Designing a minibinder against an HTH merR-type domain-containing protein from Lactobacillaceae

Target sequence: MTTYKIGEVTKITHLSADTIRFYEKKDLCKIKRDSNGQRIFDENDLEWLYFIQQLKAVKMELNQIKEYGKLKRVGTKTLPQRIDFLYQHQAKLIAQQKNLAEIIKKMEEKIKKTKKKMT

Starting binder: SKKSKQEMLKFIQKILEKVAKGELSDKELKKLIRKAFKEFGESNAEHLIFQLSGVVSEFYGISYAEAYKIVKKRYEEYRR

All structures and binding effects here are computed rather than measured, so they may be mistaken.

1. The first variant carries p.His47Ile in binder helix 2, where the histidine rests against the target's Thr13 and His14 and hydrogen-bonds to the latter. By the score, it is inferior to the starting design. No reliable binding pose emerges, possibly because an isoleucine side chain cannot form hydrogen bonds at this polar spot.

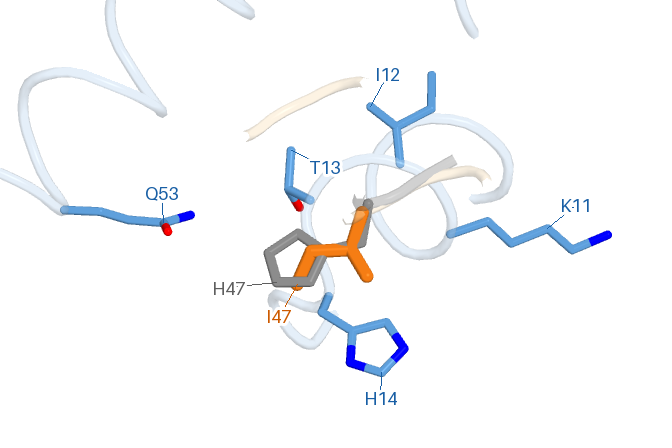
The p.His47Ile replacement near target Lys11, Ile12, Thr13 and His14, with the old side chain gray, the new one orange and target residues blue. The close-ups each come from a single predicted structure, whose polar contacts are dashed; a bond that most other predictions lack is treated as absent in the text.

2. Next, p.Phe50Arg is paired with p.Lys69Asp. Binder Phe50, in helix 2, contacts the target's Ile12, Thr13, Leu46, Tyr50 and Gln53, while Lys69 in helix 3 just grazes target Glu43. The pair is far inferior, and its placement on the target is uncertain. Either replacement could hurt: one brings a charge to a largely hydrophobic patch, and the other sets an acid near an acid.

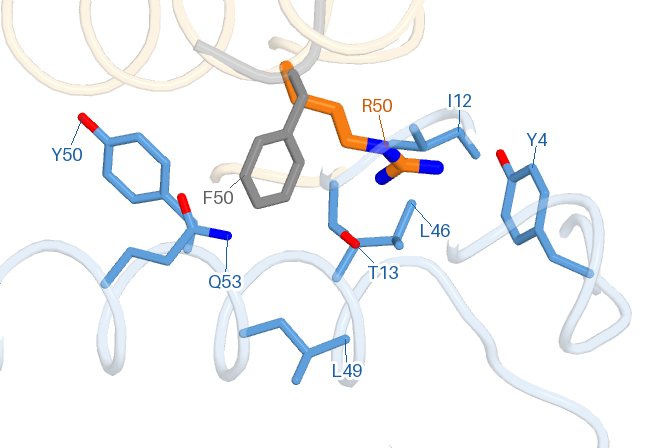
The p.Phe50Arg replacement, laid onto the earlier design's pose, among target Ile12, Thr13, Leu46, Tyr50 and Gln53.

3. Binder Glu46 lies in helix 2 against the target's Lys11 and Ile12, and p.Glu46Trp replaces it. The score rates this variant inferior. The model cannot place it with confidence, so the large indole ring being a poor fit is only a guess.

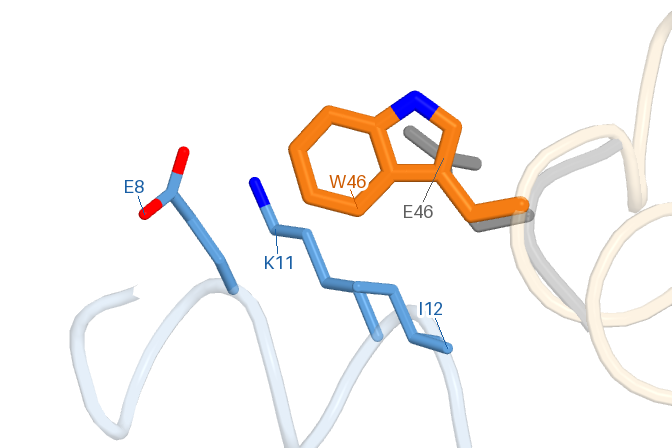
The p.Glu46Trp replacement beside target Glu8, Lys11 and Ile12.

4. This variant combines p.Asn44Leu, p.His47Gln and p.Tyr64Phe. Binder Asn44 brushes target His14, His47 hydrogen-bonds to it, and Tyr64 in helix 3 lies on the target's Leu46, Glu47 and Tyr50. Together they are inferior by the score, with no dependable pose. Changing two neighbors of target His14 may be costly, but the effects cannot be separated.

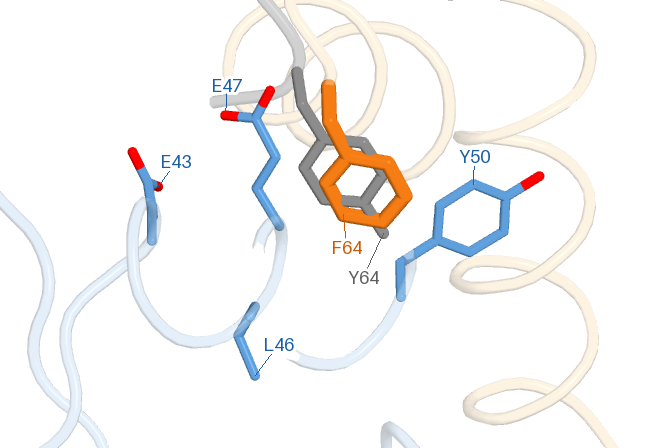
The p.Tyr64Phe replacement with target Glu43, Leu46, Glu47 and Tyr50.

5. With p.Phe50Val and p.Gln51Met, the binder exchanges its ring on the hydrophobic patch and the adjacent glutamine, which hydrogen-bonds to target Gln53. The result is far inferior, and the predicted complex is unreliable. Valine probably covers too little of the patch, and methionine is a poor hydrogen-bond partner, though neither is tested alone.

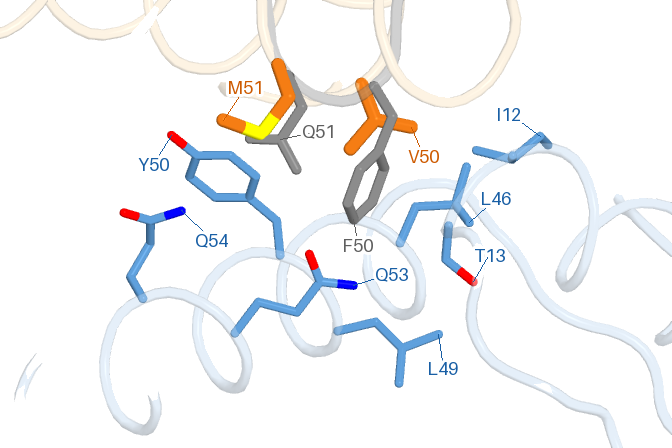
The p.Phe50Val and p.Gln51Met replacements, laid onto the earlier design's pose, near target Ile12, Leu46, Tyr50 and Gln53.

6. Here p.Ala20Leu accompanies p.Tyr64Phe. Binder Ala20, in helix 1, has no regular contact with the target, whereas Tyr64 touches target Leu46, Glu47 and Tyr50. This variant is far superior by the score and becomes the working design. Phe64 keeps the same partners, Leu20 makes no lasting contact, and binder Phe50 loses touch with target Gln53. These contacts do not explain the gain. Leucine might improve the binder's internal packing, but the credit belongs to the pair.

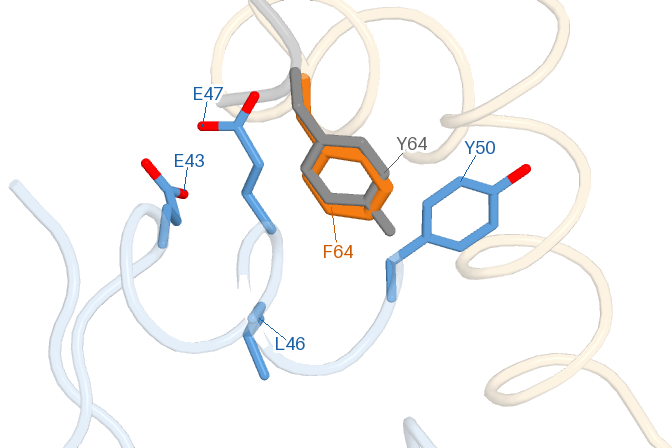
The p.Tyr64Phe replacement against target Glu43, Leu46, Glu47 and Tyr50.

7. Onto that design go p.His47Met, p.Gly54Asp and p.Tyr68Trp. Binder His47 hydrogen-bonds to target His14, Gly54 in helix 2 is just within reach of target Tyr50, and Tyr68 in helix 3 meets target Ile12 and Leu46. The combination proves far inferior and yields no trustworthy pose. A lost polar contact, a charge beside an aromatic ring and extra bulk are all possible causes.

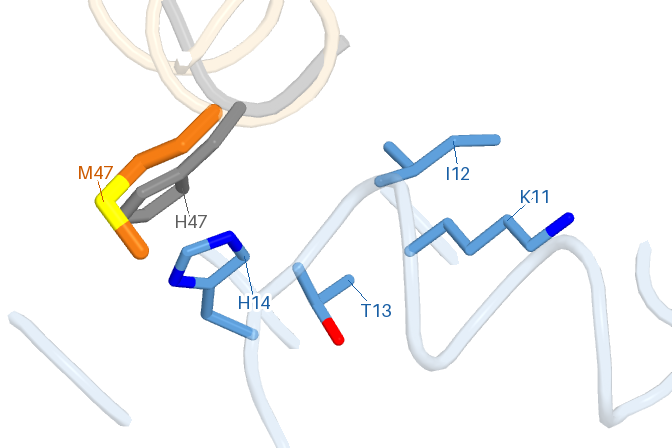
The p.His47Met replacement, laid onto the earlier design's pose, beside target Lys11, Ile12, Thr13 and His14.

8. The single replacement p.Glu46Pro revisits the binder glutamate that leans on target Lys11 and Ile12. By the score it is superior, so Pro46 joins the working design. Proline touches both of the same residues, which suggests that the negative charge is dispensable. Although proline often disrupts helices, its compact ring may fit here better than tryptophan does, or may steady the local backbone.

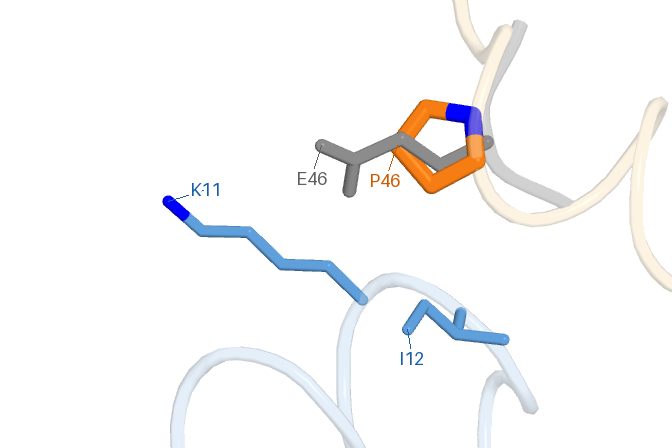
The p.Glu46Pro replacement next to target Lys11 and Ile12.

9. In helix 3, p.Glu76Lys reverses the charge of a binder residue with no persistent target contact. The score is essentially unchanged, and the replacement is not kept. Lys76 also stays off the interface, which probably explains the indifference. A hydrogen bond appears between binder Lys72 and target Tyr4, without evident benefit.

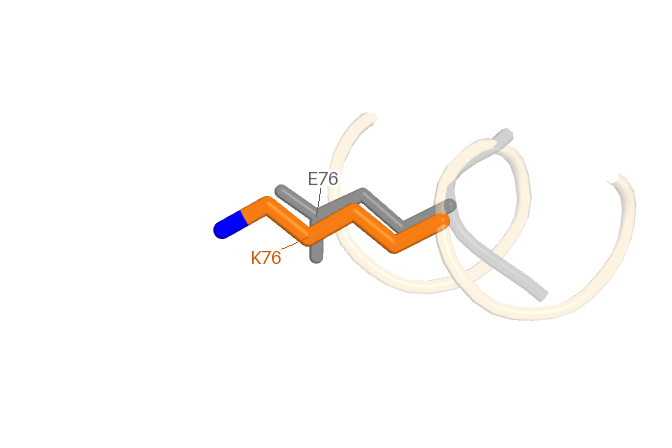
The p.Glu76Lys replacement, with no target residue close enough to be drawn.

10. The replacements are now p.His47Gln and p.Lys69Arg. Binder His47 touches target Thr13 and hydrogen-bonds to His14, and Lys69 by this stage rests on target Glu43. This variant comes out inferior to the working design. Arg69 forms a salt bridge with that glutamate, while Gln47 still touches target His14 but loses both the hydrogen bond and the Thr13 contact. Those losses may outweigh the new bridge.

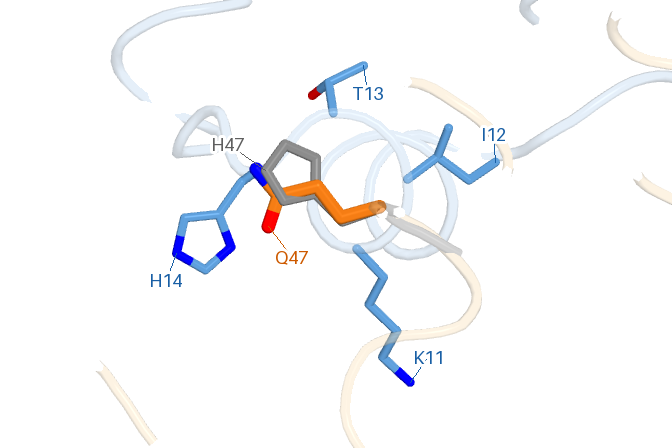
The p.His47Gln replacement near target Lys11, Ile12, Thr13 and His14.

11. With p.Phe64Tyr, a hydroxyl returns to the binder ring that sits on target Leu46, Glu47 and Tyr50. The two designs are about level by the score, and Phe64 stays. Tyrosine keeps the same partners. Elsewhere, binder His47 hydrogen-bonds to the backbone of target Ile12, the backbone of binder Ala65 bonds to target Glu47, and binder Phe50 trades target Leu46 for Gln53. Either ring seems to serve, which hints that Leu20 matters more to the gain in variant 6.

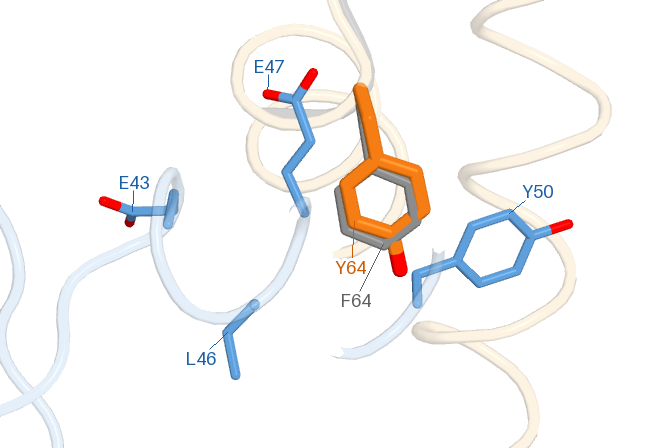
The p.Phe64Tyr replacement with target Glu43, Leu46, Glu47 and Tyr50.

12. This variant pairs p.Phe50His with p.Lys69Ser. In the working design, binder Phe50 covers target Ile12, Thr13, Leu46 and Tyr50, and Lys69 contacts target Glu43. The score finds it far inferior, and no convincing pose is obtained. Histidine is aromatic but perhaps too small and polar for the patch, while serine gives up the positive charge near the target's glutamate.

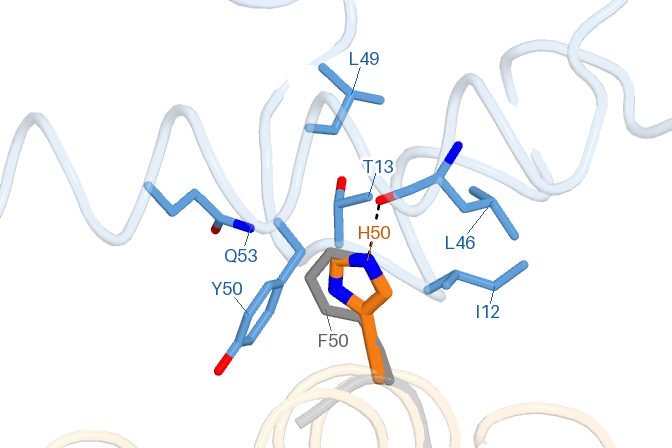
The p.Phe50His replacement among target Ile12, Thr13, Leu46 and Tyr50.

13. Next come p.Lys5His and p.Tyr68Ile. Binder Lys5 reaches from helix 1 to target His14, and Tyr68 now lies against target Glu43 and Leu46. The outcome is inferior by the score. His5 keeps its contact and adds a hydrogen bond to target His14, and binder His47 gains one to the backbone of target Ile12. However, Ile68 only skims its partners, and binder Pro46 loses target Lys11. The shorter reach at position 68 is a plausible cause, though it is not isolated.

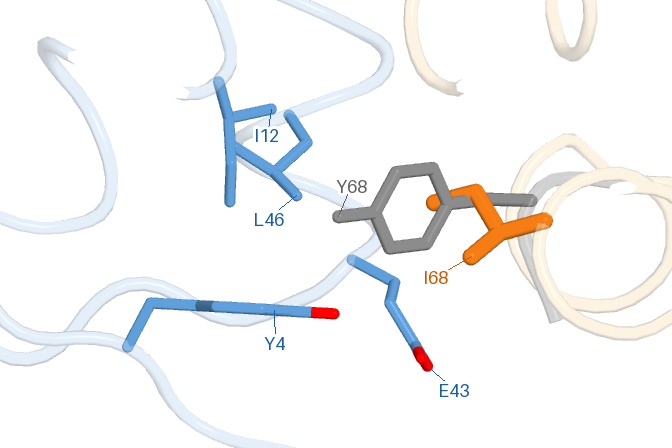
The p.Tyr68Ile replacement near target Tyr4, Ile12, Glu43 and Leu46.

14. Two tyrosines enter helix 2 through p.Asn44Tyr and p.Gly54Tyr. Binder Asn44 currently hydrogen-bonds to target His14, and Gly54 has only a marginal contact with target Tyr50. This variant is far inferior. Tyr44 holds no steady contact, while Tyr54 meets target Tyr50 and Phe51, and binder Phe64 loses target Tyr50. Binder His47 gains a bond to the backbone of target Ile12, and binder Tyr68 reaches target Tyr4. The new ring at 54 may crowd out existing packing, and the lost Asn44 bond may add to the cost.

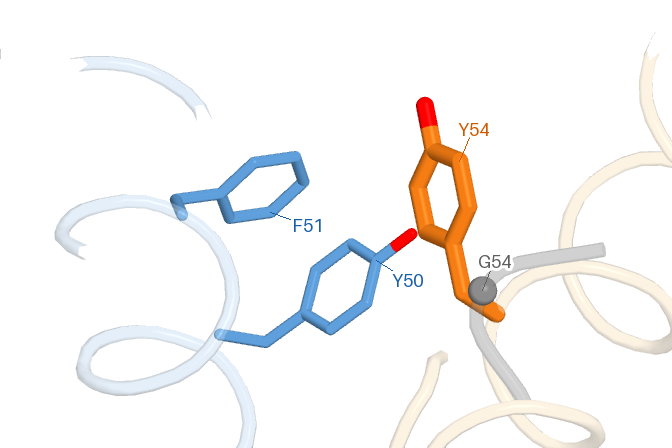
The p.Gly54Tyr replacement beside target Tyr50 and Phe51.

15. Another pair, p.Phe50Ile and p.Lys69His, replaces the binder's ring on the hydrophobic patch and its lysine on target Glu43. By the score it is far inferior, with the binding pose left in doubt. Branched isoleucine may not match the surface that a flat ring covers, and histidine is usually uncharged, so both could contribute.

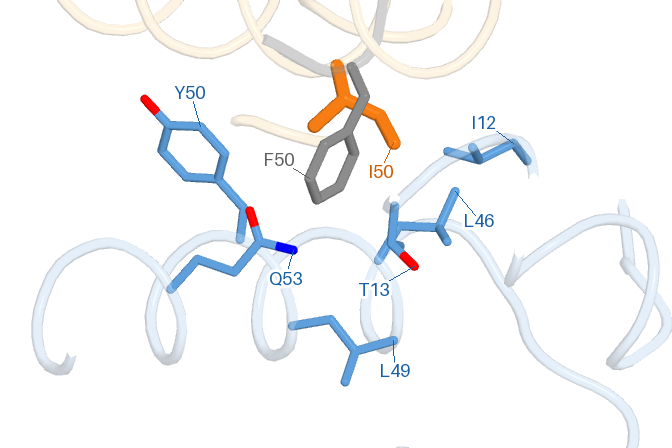
The p.Phe50Ile replacement, laid onto the earlier design's pose, among target Ile12, Thr13, Leu46 and Tyr50.

16. On its own, p.Lys69Asp changes the binder lysine that contacts target Glu43. The variant is inferior to the working design. Asp69 sits close to that glutamate, so repulsion between like charges is the likely reason. The drop is milder than in variant 2, suggesting that Arg50 adds a penalty there, although the backgrounds differ.

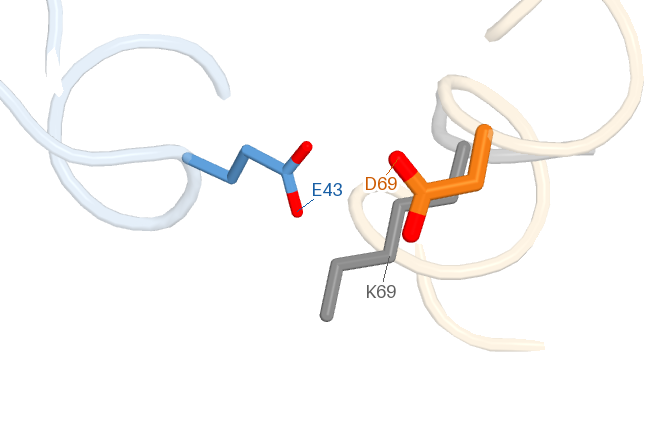
The p.Lys69Asp replacement next to target Glu43.

17. Also alone, p.Phe50Leu replaces the binder ring spanning target Ile12, Thr13, Leu46 and Tyr50. The score places it far inferior. Leucine retains the other partners but no longer reaches target Leu46. Hydrophobic character is apparently not enough: the size and flat shape of phenylalanine seem to matter, consistent with the poor showing of every other variant at this position.

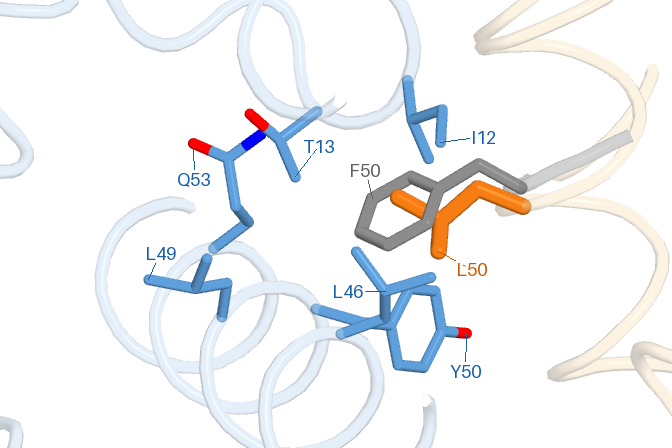
The p.Phe50Leu replacement among target Ile12, Thr13, Leu46 and Tyr50.

18. This variant brings together p.Lys2Glu, p.Lys5Tyr and p.His47Gln. In helix 1, binder Lys2 has no stable target contact and Lys5 touches target His14; binder His47 contacts target Thr13 and hydrogen-bonds to His14. It is superior by the score and becomes the working design. Glu2 now hydrogen-bonds to target His14, Tyr5 lies against that histidine, and Gln47 bonds to the backbone of target Lys11, which binder Pro46 no longer touches. Helix 1 may be taking over the hold on His14, which would explain why Gln47 is acceptable here but appears in inferior variants 4 and 10. No single replacement can claim the gain.

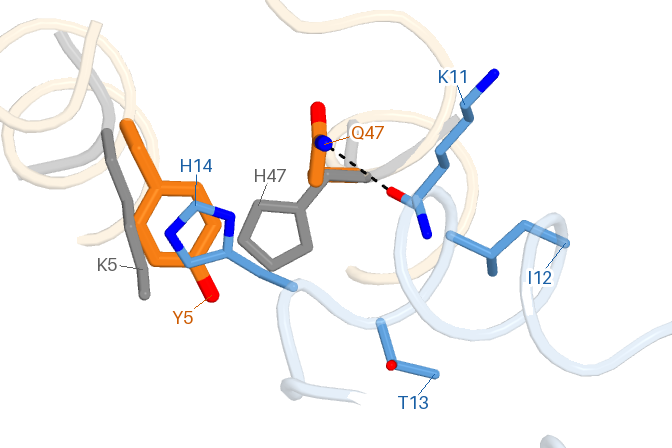
The p.His47Gln and p.Lys5Tyr replacements near target Lys11, Ile12, Thr13 and His14.

The best design overall is variant 18, carrying p.Lys2Glu, p.Lys5Tyr, p.Ala20Leu, p.Glu46Pro, p.His47Gln and p.Tyr64Phe. It is far superior to the start by the score, and its interface is predicted with confidence.

Final binder: SEKSYQEMLKFIQKILEKVLKGELSDKELKKLIRKAFKEFGESNAPQLIFQLSGVVSEFYGISFAEAYKIVKKRYEEYRR

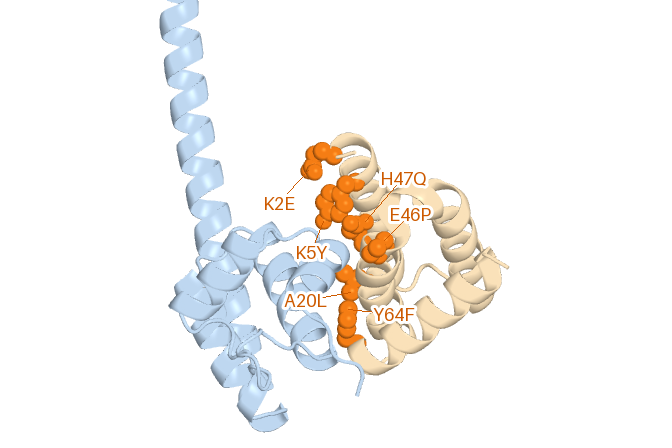
The whole final complex, with the target pale blue, the binder pale orange and the side chains that differ from the start as orange spheres.

For this target, the predictions favor aromatic side chains over the surface formed by its Ile12, Thr13, Leu46 and Tyr50. Binder Phe50 is the clearest requirement, since even leucine falls far short. Binder position 64 takes phenylalanine or tyrosine against target Leu46, Glu47 and Tyr50. Tyrosine looks suitable at binder position 68, beside target Glu43 and Leu46, although its alternatives are only tried in combinations.

Around that core, the predictions favor a hydrogen-bond partner for target His14, supplied by binder His47 at first and by Glu2, with Tyr5 alongside, at the end. Binder Gln47 then bonds to the backbone of target Lys11, Gln51 bonds to target Gln53, and compact Pro46 sits on target Ile12. Binder Leu20 is worth keeping, though any benefit is presumably indirect.

The predictions argue against replacing binder Phe50, placing an acid at binder position 69 near target Glu43, or putting tryptophan at binder position 46. Less firmly, they discourage enlarging binder Gly54, and removing binder His47 without giving target His14 a new partner.